Scientist: The target is a toxin from an unclassified Sulfuricurvum: MYRWNEDKNSILKATRGYSFEDAVEVLSKEGVVDHYKHPLSDKYPNQYIYVISLGGYIHYIPYVRDGDSIFLKNIIPSRKLHKHYRGNES

The starting binder is a nanobody: EVQLVESGGGLVQAGGSLRLSCAASGSISDFILMRWYRQAPGKQRELVASIIDLGITNYVDSVKGRFTISRDNAENTLYLQMNSLKPEDTAVYYCWDKDGTFLGPAYWGQGTQVTVSS

Here is the predicted structure of the unmutated complex.
């Protein structure tokens, strides 16, 4: 199942106004914009990326798979990915 | 390059069921994101269902509870089980696959026709 560091989640709430729970809701209700292995897969072999639209902006979520669990590491807004997936929008 | 071949389409009465299959062939790496799309006459192609690793699935609202996407990694085959079919489900259904590389290409199948008579 989805898991995360609760201290990190508290920081996200305080600094960004969203949480890992918000991200999981987007994953279940809207799905991913994209999904891939970490670009540096030799260095991070079990790390993957969800790309989601959260609050109308593209974020990516690095995660690690551990058996039946998915550990979400962060939620990161990305101007580069936003331009890539939403470059024809405002 | 991946080649995708859909099968299982046909004519069915409303309320019936069909199971679509999509066989992946050619040089295959990890399939991390796969989807079914459909296109009705005169409409844009729309997403129906998606599946990512370990069976995390997502569906368009109009098919939730009726359609099930699944994947058999050993057979390199994607499935769409369609139950309680309605005439508005009539469309050409396409398999779509994206390998797991960053910003990598996506591949489309040729499509299989599903026709639901009232």
């Amino acid at each position: 199942m989805y898991r995360w560091n609760e201290d990190k989640n508290s920081i996200l709430k305080a600094t960004r106004g969203y949480s890992f729970e918000d991200a999981v809701e987007v994953l279940s209700k809207e799905g991913v914009v994209d999904h891939y292995k970490h670009p540096l897969s030799d260095k991070y072999p079990n790390q993957y990326i969800y790309v989601i639209s959260l609050g109308g902006y593209i974020h990516y979520i690095p995660y690690v798979r551990d058996g039946d669990s998915i550990f979400l590491k962060n939620i990161i807004p990305s101007r580069k990915l936003h331009k890539h997936y939403r470059g024809n929008e405002s | 390059e991946v080649q995708l071949v859909e099968s299982g389409g046909g004519l069915v009465q409303a309320g019936g069921s069909l199971r679509l299959s999509c066989a992946a062939s050619g040089s295959i790496s990890d399939f991390i994101l796969m989807r079914w799309y459909r296109q009705a006459p005169g409409k844009q192609r729309e997403l129906v269902a998606s599946i990512i690793d370990l069976g995390i699935t997502n569906y368009v609202d109009s098919v939730k509870g009726r359609f099930t996407i699944s994947r058999d990694n050993a057979e390199n085959t994607l499935y769409l089980q369609m139950n309680s079919l309605k005439p508005e489900d009539t469309a050409v259904y396409y398999c779509w696959d994206k390998d797991g590389t960053f910003l990598g290409p996506a591949y489309w199948g040729q499509g299989t026709q599903v026709t639901v008579s009232s």

Numbering is sequential along each chain, with no antibody scheme. Where is the site?

Colleague: It centres on the toxin's strand from V33 to K37, flanked by Y48, Y50, R65 and helical residues such as S28, K80 and H84. All three CDRs reach it. The structures, and every verdict on whether binding rises, falls or holds, are computed rather than measured. Each mutant is compared with the reference, the best design so far, initially the starting nanobody.

Scientist: Take L54V, N58S and F102L together. Binder L54 touches toxin R65, N58 hydrogen-bonds to the toxin's S28 backbone, and F102 rests against its Y36, P39 and L81.

Colleague: The mutant scores below the reference. V54 shifts to toxin I70, S58 loses the hydrogen bond, and L102 keeps only Y36. All three side chains shrink, so lost reach may matter, but none can be singled out.

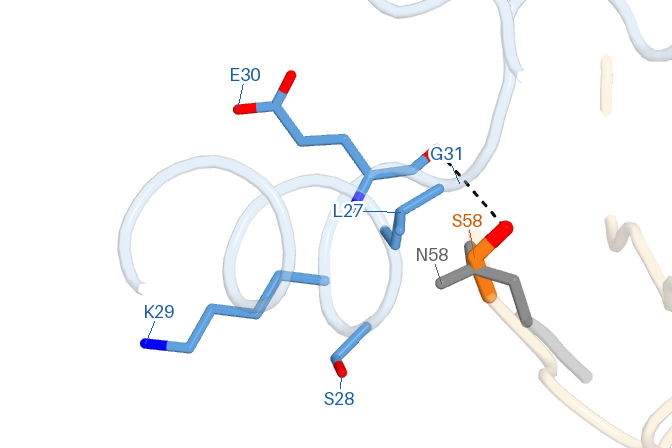
N58S beside toxin L27 to G31, with the old side chain gray, the new one orange and target residues blue. Each close-up shows one of several predicted models, with close polar atoms joined by dashes; only those that persist from model to model count as bonds in the text.

Scientist: What about D53P with F102Y? D53 forms a salt bridge with toxin R65, and F102 has those same three neighbours.

Colleague: It scores about level, so the reference stays. P53 leans on toxin H35, while Y102 keeps the ring contacts and hydrogen-bonds to toxin K80. Gains may offset losses, which include the salt bridges from binder positions 53 and 30.

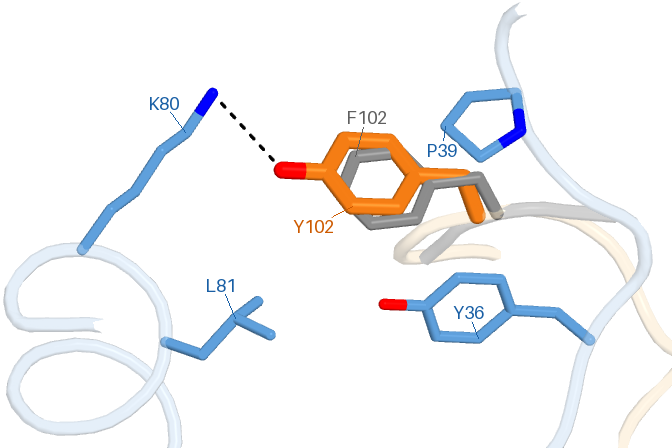
F102Y with toxin Y36, P39, K80 and L81.

Scientist: And D30E, L33M and D53I? D30 pairs with toxin K37, L33 lies against toxin V32 and D34, and D53 pairs with R65.

Colleague: The modelled interface deteriorates. Binder E30 only grazes K37, M33 trades V32 for toxin H35, and I53 touches toxin H35, Y48 and R65. The new packing apparently fails to repay the lost salt bridges and V32 contact.

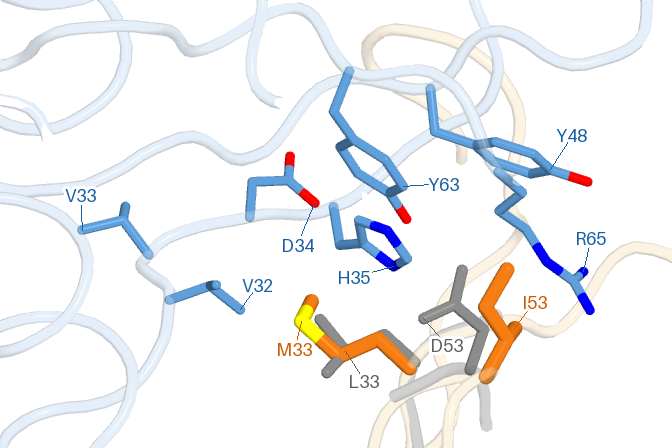
D53I and L33M near toxin V32 to H35, Y48 and R65.

Scientist: What does L33A do alone, given the leucine's contacts with toxin V32 and D34?

Colleague: It underperforms in silico. Alanine hardly reaches the toxin, and binder D30 loses its salt bridge, although D53 gains hydrogen bonds to toxin H35 and Y50. A methyl group is probably too small to cover this patch.

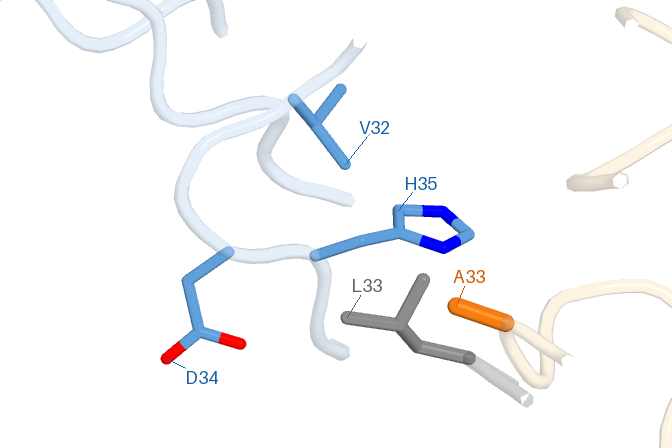
L33A with toxin V32, D34 and H35.

Scientist: I52 in CDR2 sits against toxin H35 and Y50. How does I52F fare?

Colleague: The modelled interface is about as good as before, and the reference stands. The ring touches toxin L27, G31, V32 and Y50 but leaves H35, apparently exchanging one patch for another.

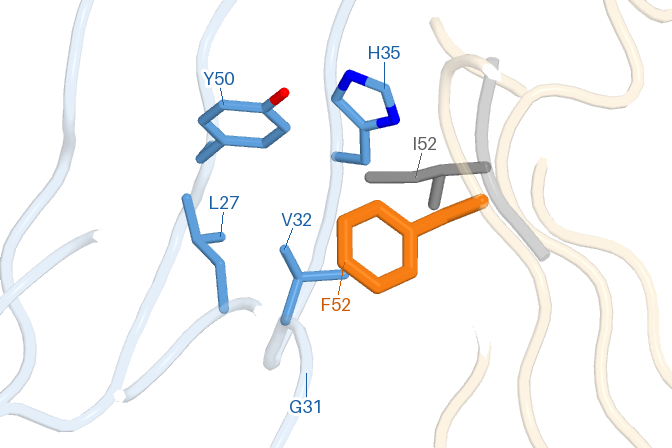
I52F among toxin L27, G31, V32, H35 and Y50.

Scientist: Suppose D30N joins D53P and F102Y. The aspartates pair with toxin K37 and R65, and F102 touches toxin Y36, P39 and L81.

Colleague: This outperforms the reference in silico and replaces it, with all three mutations. P53 again meets toxin H35 and Y102 bonds to K80, while N30 has no lasting contact. The other two mutations were neutral as a pair, so D30N makes the difference in this background. That pair already cost D30 its salt bridge, so perhaps removing an unpaired charge helps.

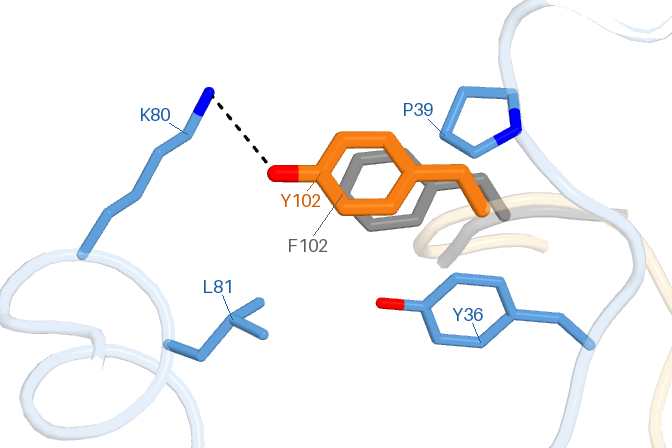
F102Y alongside toxin Y36, P39, K80 and L81.

Scientist: Binder M34, in CDR1, has no steady contact with the toxin. What happens with M34Q?

Colleague: It is predicted to stabilize the complex and is carried forward. Glutamine makes no steady contact either, so the interface doesn't explain the gain. An effect on the loop's shape is possible.

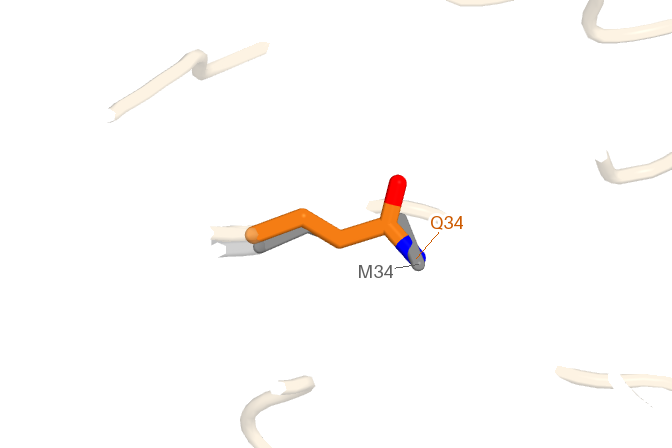
M34Q, with no toxin residue near enough to draw.

Scientist: P53 now rests on toxin H35. What about P53E?

Colleague: That scores below the reference. Glutamate only brushes toxin H35, Y48 and R65, without recovering the salt bridge that aspartate made. It seems to give up proline's contact and rigidity for little return.

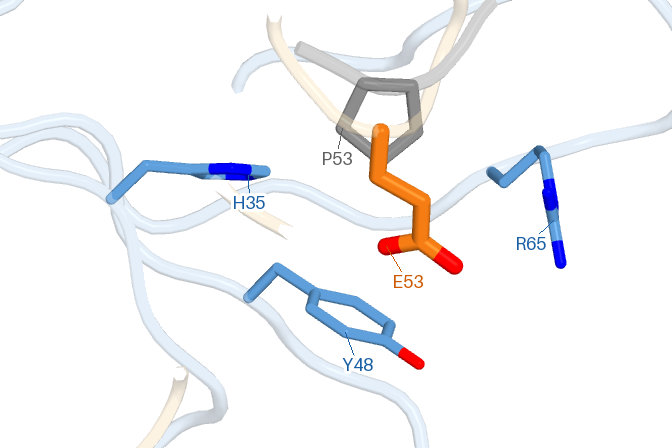
P53E near toxin H35, Y48 and R65.

Scientist: Consider I32L with I52L. Binder I32 touches toxin H35, Y36 and Y48, with a backbone hydrogen bond to H35. I52 touches toxin V32, H35 and Y50.

Colleague: The modelled interface improves, and both leucines enter the reference. L32 keeps the same contacts, L52 keeps V32 and H35, and binder K98 settles against toxin D34. Moving the branch point away from the backbone may ease the fit, though neither mutation can be credited alone.

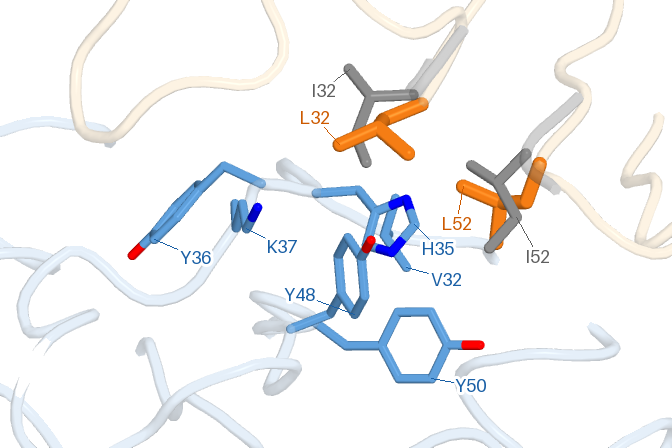
I32L and I52L around toxin V32, H35, Y36, Y48 and Y50.

Scientist: Then L32E, where leucine lies against toxin H35, Y36 and Y48?

Colleague: It is predicted to destabilize the complex. Glutamate holds no consistent contact, and even the backbone hydrogen bond goes. These rings probably suit a hydrophobic partner better than a charge that prefers water.

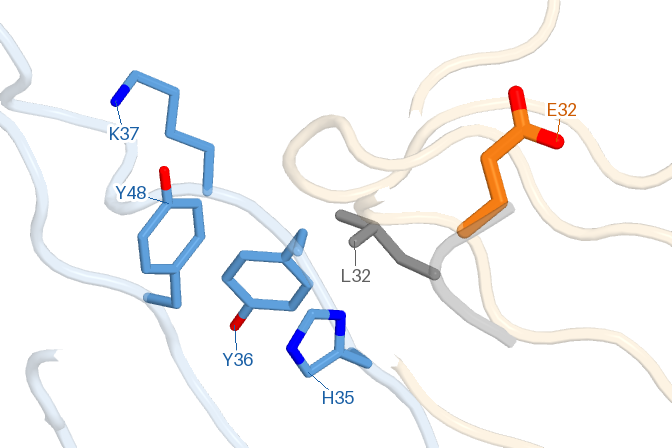
L32E with toxin H35, Y36, K37 and Y48.

Scientist: And I28T, at a CDR1 position with no steady toxin contact?

Colleague: It scores about the same and isn't kept. Threonine also stays off the interface, which probably explains the tolerance.

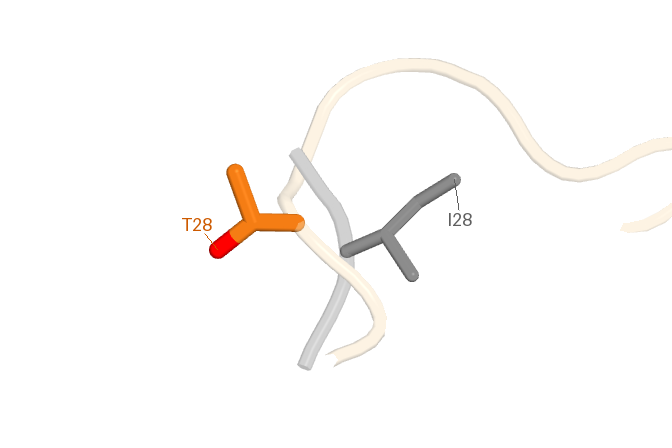
I28T, with no toxin residue within drawing range.

Scientist: What of R35H, L52I and G100N? Binder R35 hydrogen-bonds to the backbone of toxin V32 and V33, L52 touches toxin V32 and H35, and G100 bonds backbone to backbone with toxin K37.

Colleague: The mutant scores far below the reference. No reliable binding arrangement emerges, so new contacts can't be described. Isoleucine at 52 was tolerated earlier, which casts suspicion on the others: histidine may be too short, or asparagine may crowd the backbone pairing.

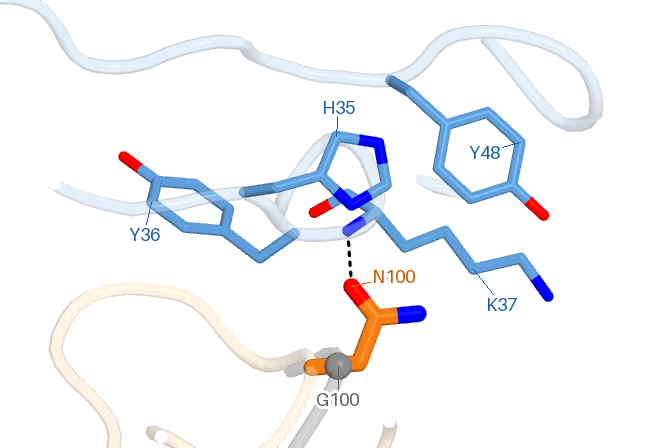
G100N near toxin H35, Y36, K37 and Y48.

Scientist: How about L52Y with T101K? L52 contacts toxin V32 and H35, while T101 only skims toxin Y36.

Colleague: The modelled interface deteriorates sharply. Y52 hydrogen-bonds to the V32 backbone but leaves H35, binder R35 loses its bond to toxin V33, and K101 remains peripheral. Phenylalanine was tolerated at 52 earlier, so the hydroxyl may be competing with R35, though the lysine could also be responsible.

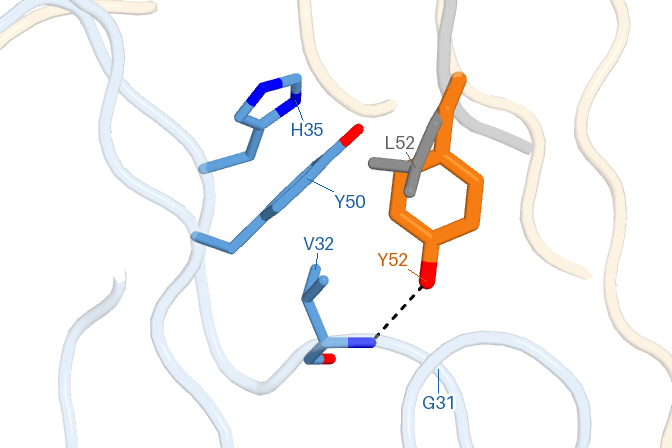
L52Y with toxin G31, V32, H35 and Y50.

Scientist: And L52D alone, replacing that same leucine against toxin V32 and H35?

Colleague: It underperforms badly in silico. Aspartate keeps H35 and hydrogen-bonds to toxin Y50, but loses V32. One likely reason is that partly burying a carboxylate costs more than the bond returns.

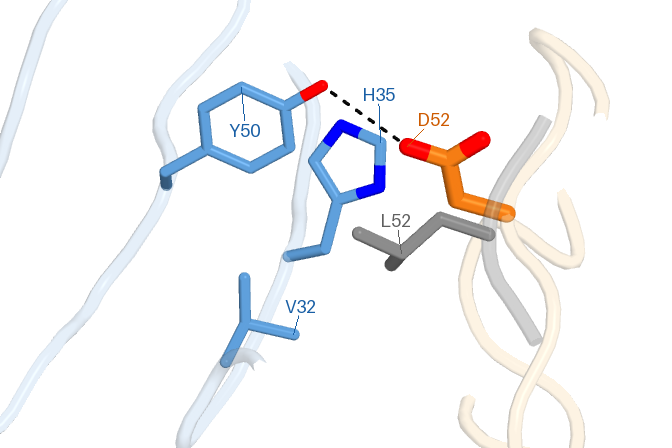
L52D with toxin V32, H35 and Y50.

Scientist: Take N58D with K98R. N58 hydrogen-bonds to the backbone of toxin L27 and S28 and touches its E30 and G31. K98 forms a salt bridge with toxin D34.

Colleague: The pair is predicted to destabilize the complex. R98 preserves the salt bridge, whereas D58 loses the hydrogen bonds, making it the likelier cause. Aspartate can't donate to backbone carbonyls as asparagine can, and toxin E30 may repel it.

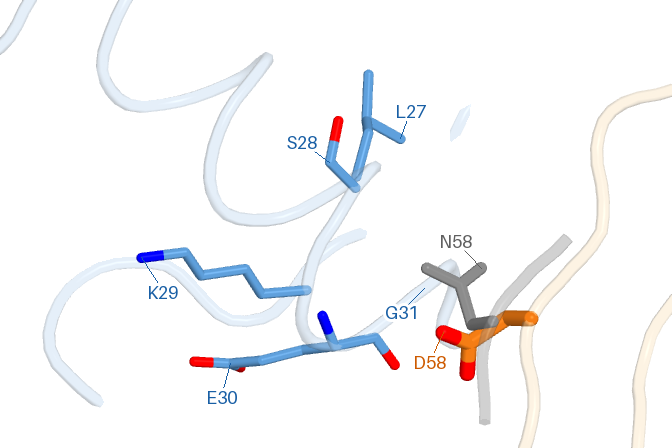
N58D beside toxin L27, S28, K29, E30 and G31.

Scientist: What about L33Y, Y102L and L103I? L33 touches toxin V32 and D34, Y102 touches toxin Y36 and P39 and bonds to K80, and L103 meets toxin H84.

Colleague: That falls far below the reference in score. Y33 bonds to the V32 backbone, while binder R35 loses its bond there. L102 keeps only Y36, and I103 adds toxin L81. Displacing R35 and removing the ring at 102 could both contribute.

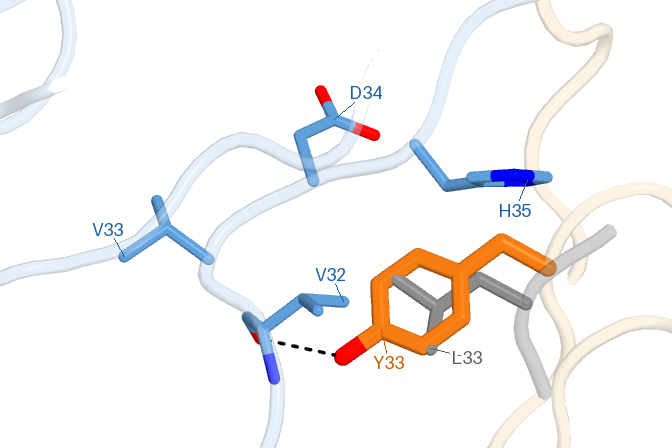
L33Y with toxin V32, V33, D34 and H35.

Scientist: Binder R35 holds the backbone of toxin V32 and V33. How does R35K compare?

Colleague: It underperforms in silico. Lysine bonds to the same residues, so the contacts alone don't account for it. Arginine's flat, broad guanidinium may span the carbonyls with better geometry.

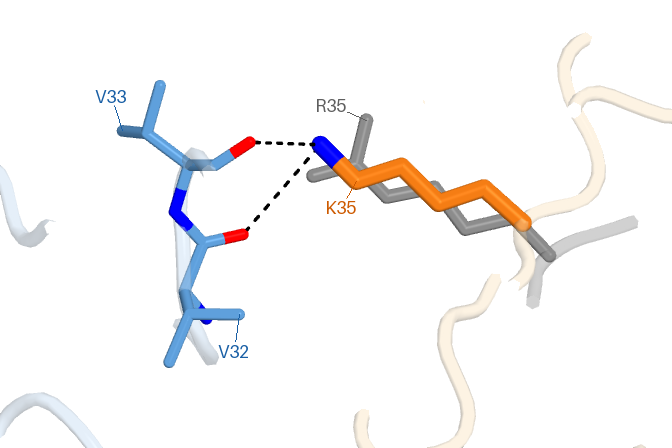
R35K with toxin V32 and V33.

Scientist: And P53F with Y102Q? P53 rests on toxin H35, and Y102 lies against toxin Y36 and P39 while bonding to K80.

Colleague: The mutant is predicted to destabilize the complex severely. F53 still touches H35. Q102 keeps Y36 and P39 and hydrogen-bonds to Y36, but loses K80. Two rigid residues give way to more mobile ones, which may cost more than the contacts suggest.

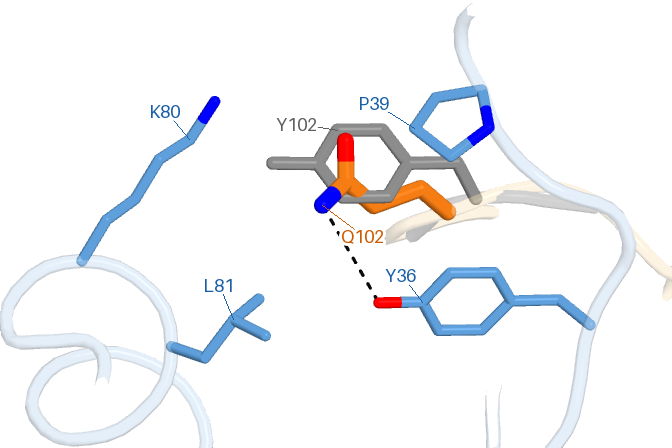
Y102Q with toxin Y36, P39, K80 and L81.

Scientist: What happens with L33N and L54D? L33 covers toxin V32 and D34, and L54 lies against toxin R65 and I70.

Colleague: The modelled interface deteriorates greatly. N33 hydrogen-bonds to D34 but loses V32. D54 gains a salt bridge with R65 and a hydrogen bond to toxin Y50, while binder N58 shifts its backbone partners. The polar bonds apparently can't replace the leucines' hydrophobic packing.

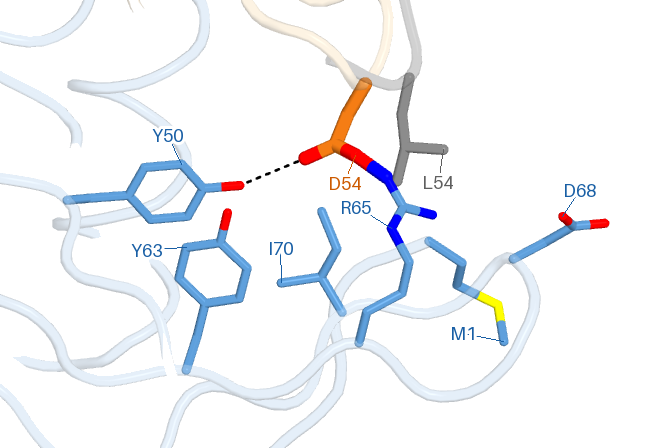
L54D near toxin Y50, R65, D68 and I70.

Scientist: Which design comes out best overall?

Colleague: The one carrying D30N, I32L, M34Q, I52L, D53P and F102Y. It scores far above the start, and its interface is predicted with confidence. Its sequence is: EVQLVESGGGLVQAGGSLRLSCAASGSISNFLLQRWYRQAPGKQRELVASILPLGITNYVDSVKGRFTISRDNAENTLYLQMNSLKPEDTAVYYCWDKDGTYLGPAYWGQGTQVTVSS

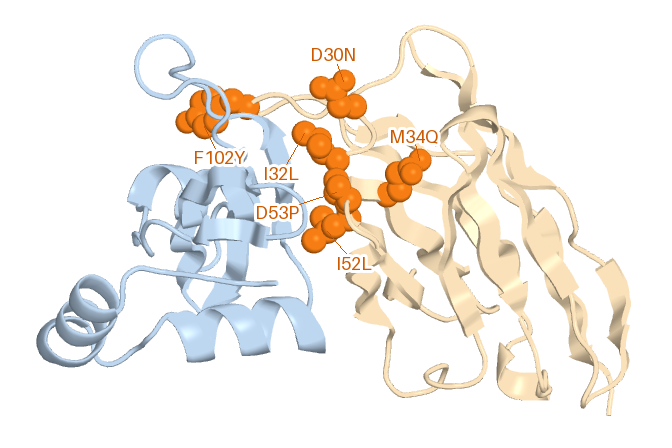
The whole final complex, with the toxin pale blue, the nanobody pale orange and side chains that differ from the start as orange spheres.

Scientist: So what does this target want from a binder?

Colleague: The predictions favor hydrophobic cover around the toxin's V32 to Y36 stretch, from leucines at binder positions 32, 33 and 52, with proline at 53. They also favor precise hydrogen bonds to the toxin backbone: R35 to V32 and V33, N58 to L27 and S28, and the main chains of L32 and G100 to H35 and K37. Binder K98 pairs with toxin D34, Y102 offers a ring to Y36 and P39 and a hydroxyl to K80, and L54 and L103 cover toxin I70 and H84. Away from the contacts, N30 and Q34 are preferred. The evidence at 54, 58, 98, 100, 102 and 103 comes only from combined mutations, so it is less certain.

The predictions argue against acids at 32 or 52, glutamate at 53, shrinking L33 and replacing R35, even with lysine. Mutants that disturb the bonds of R35 or N58, or lose the ring at 102, also fare poorly, and a new hydrogen bond or salt bridge is no assurance of stronger predicted binding when it displaces a well-fitted leucine.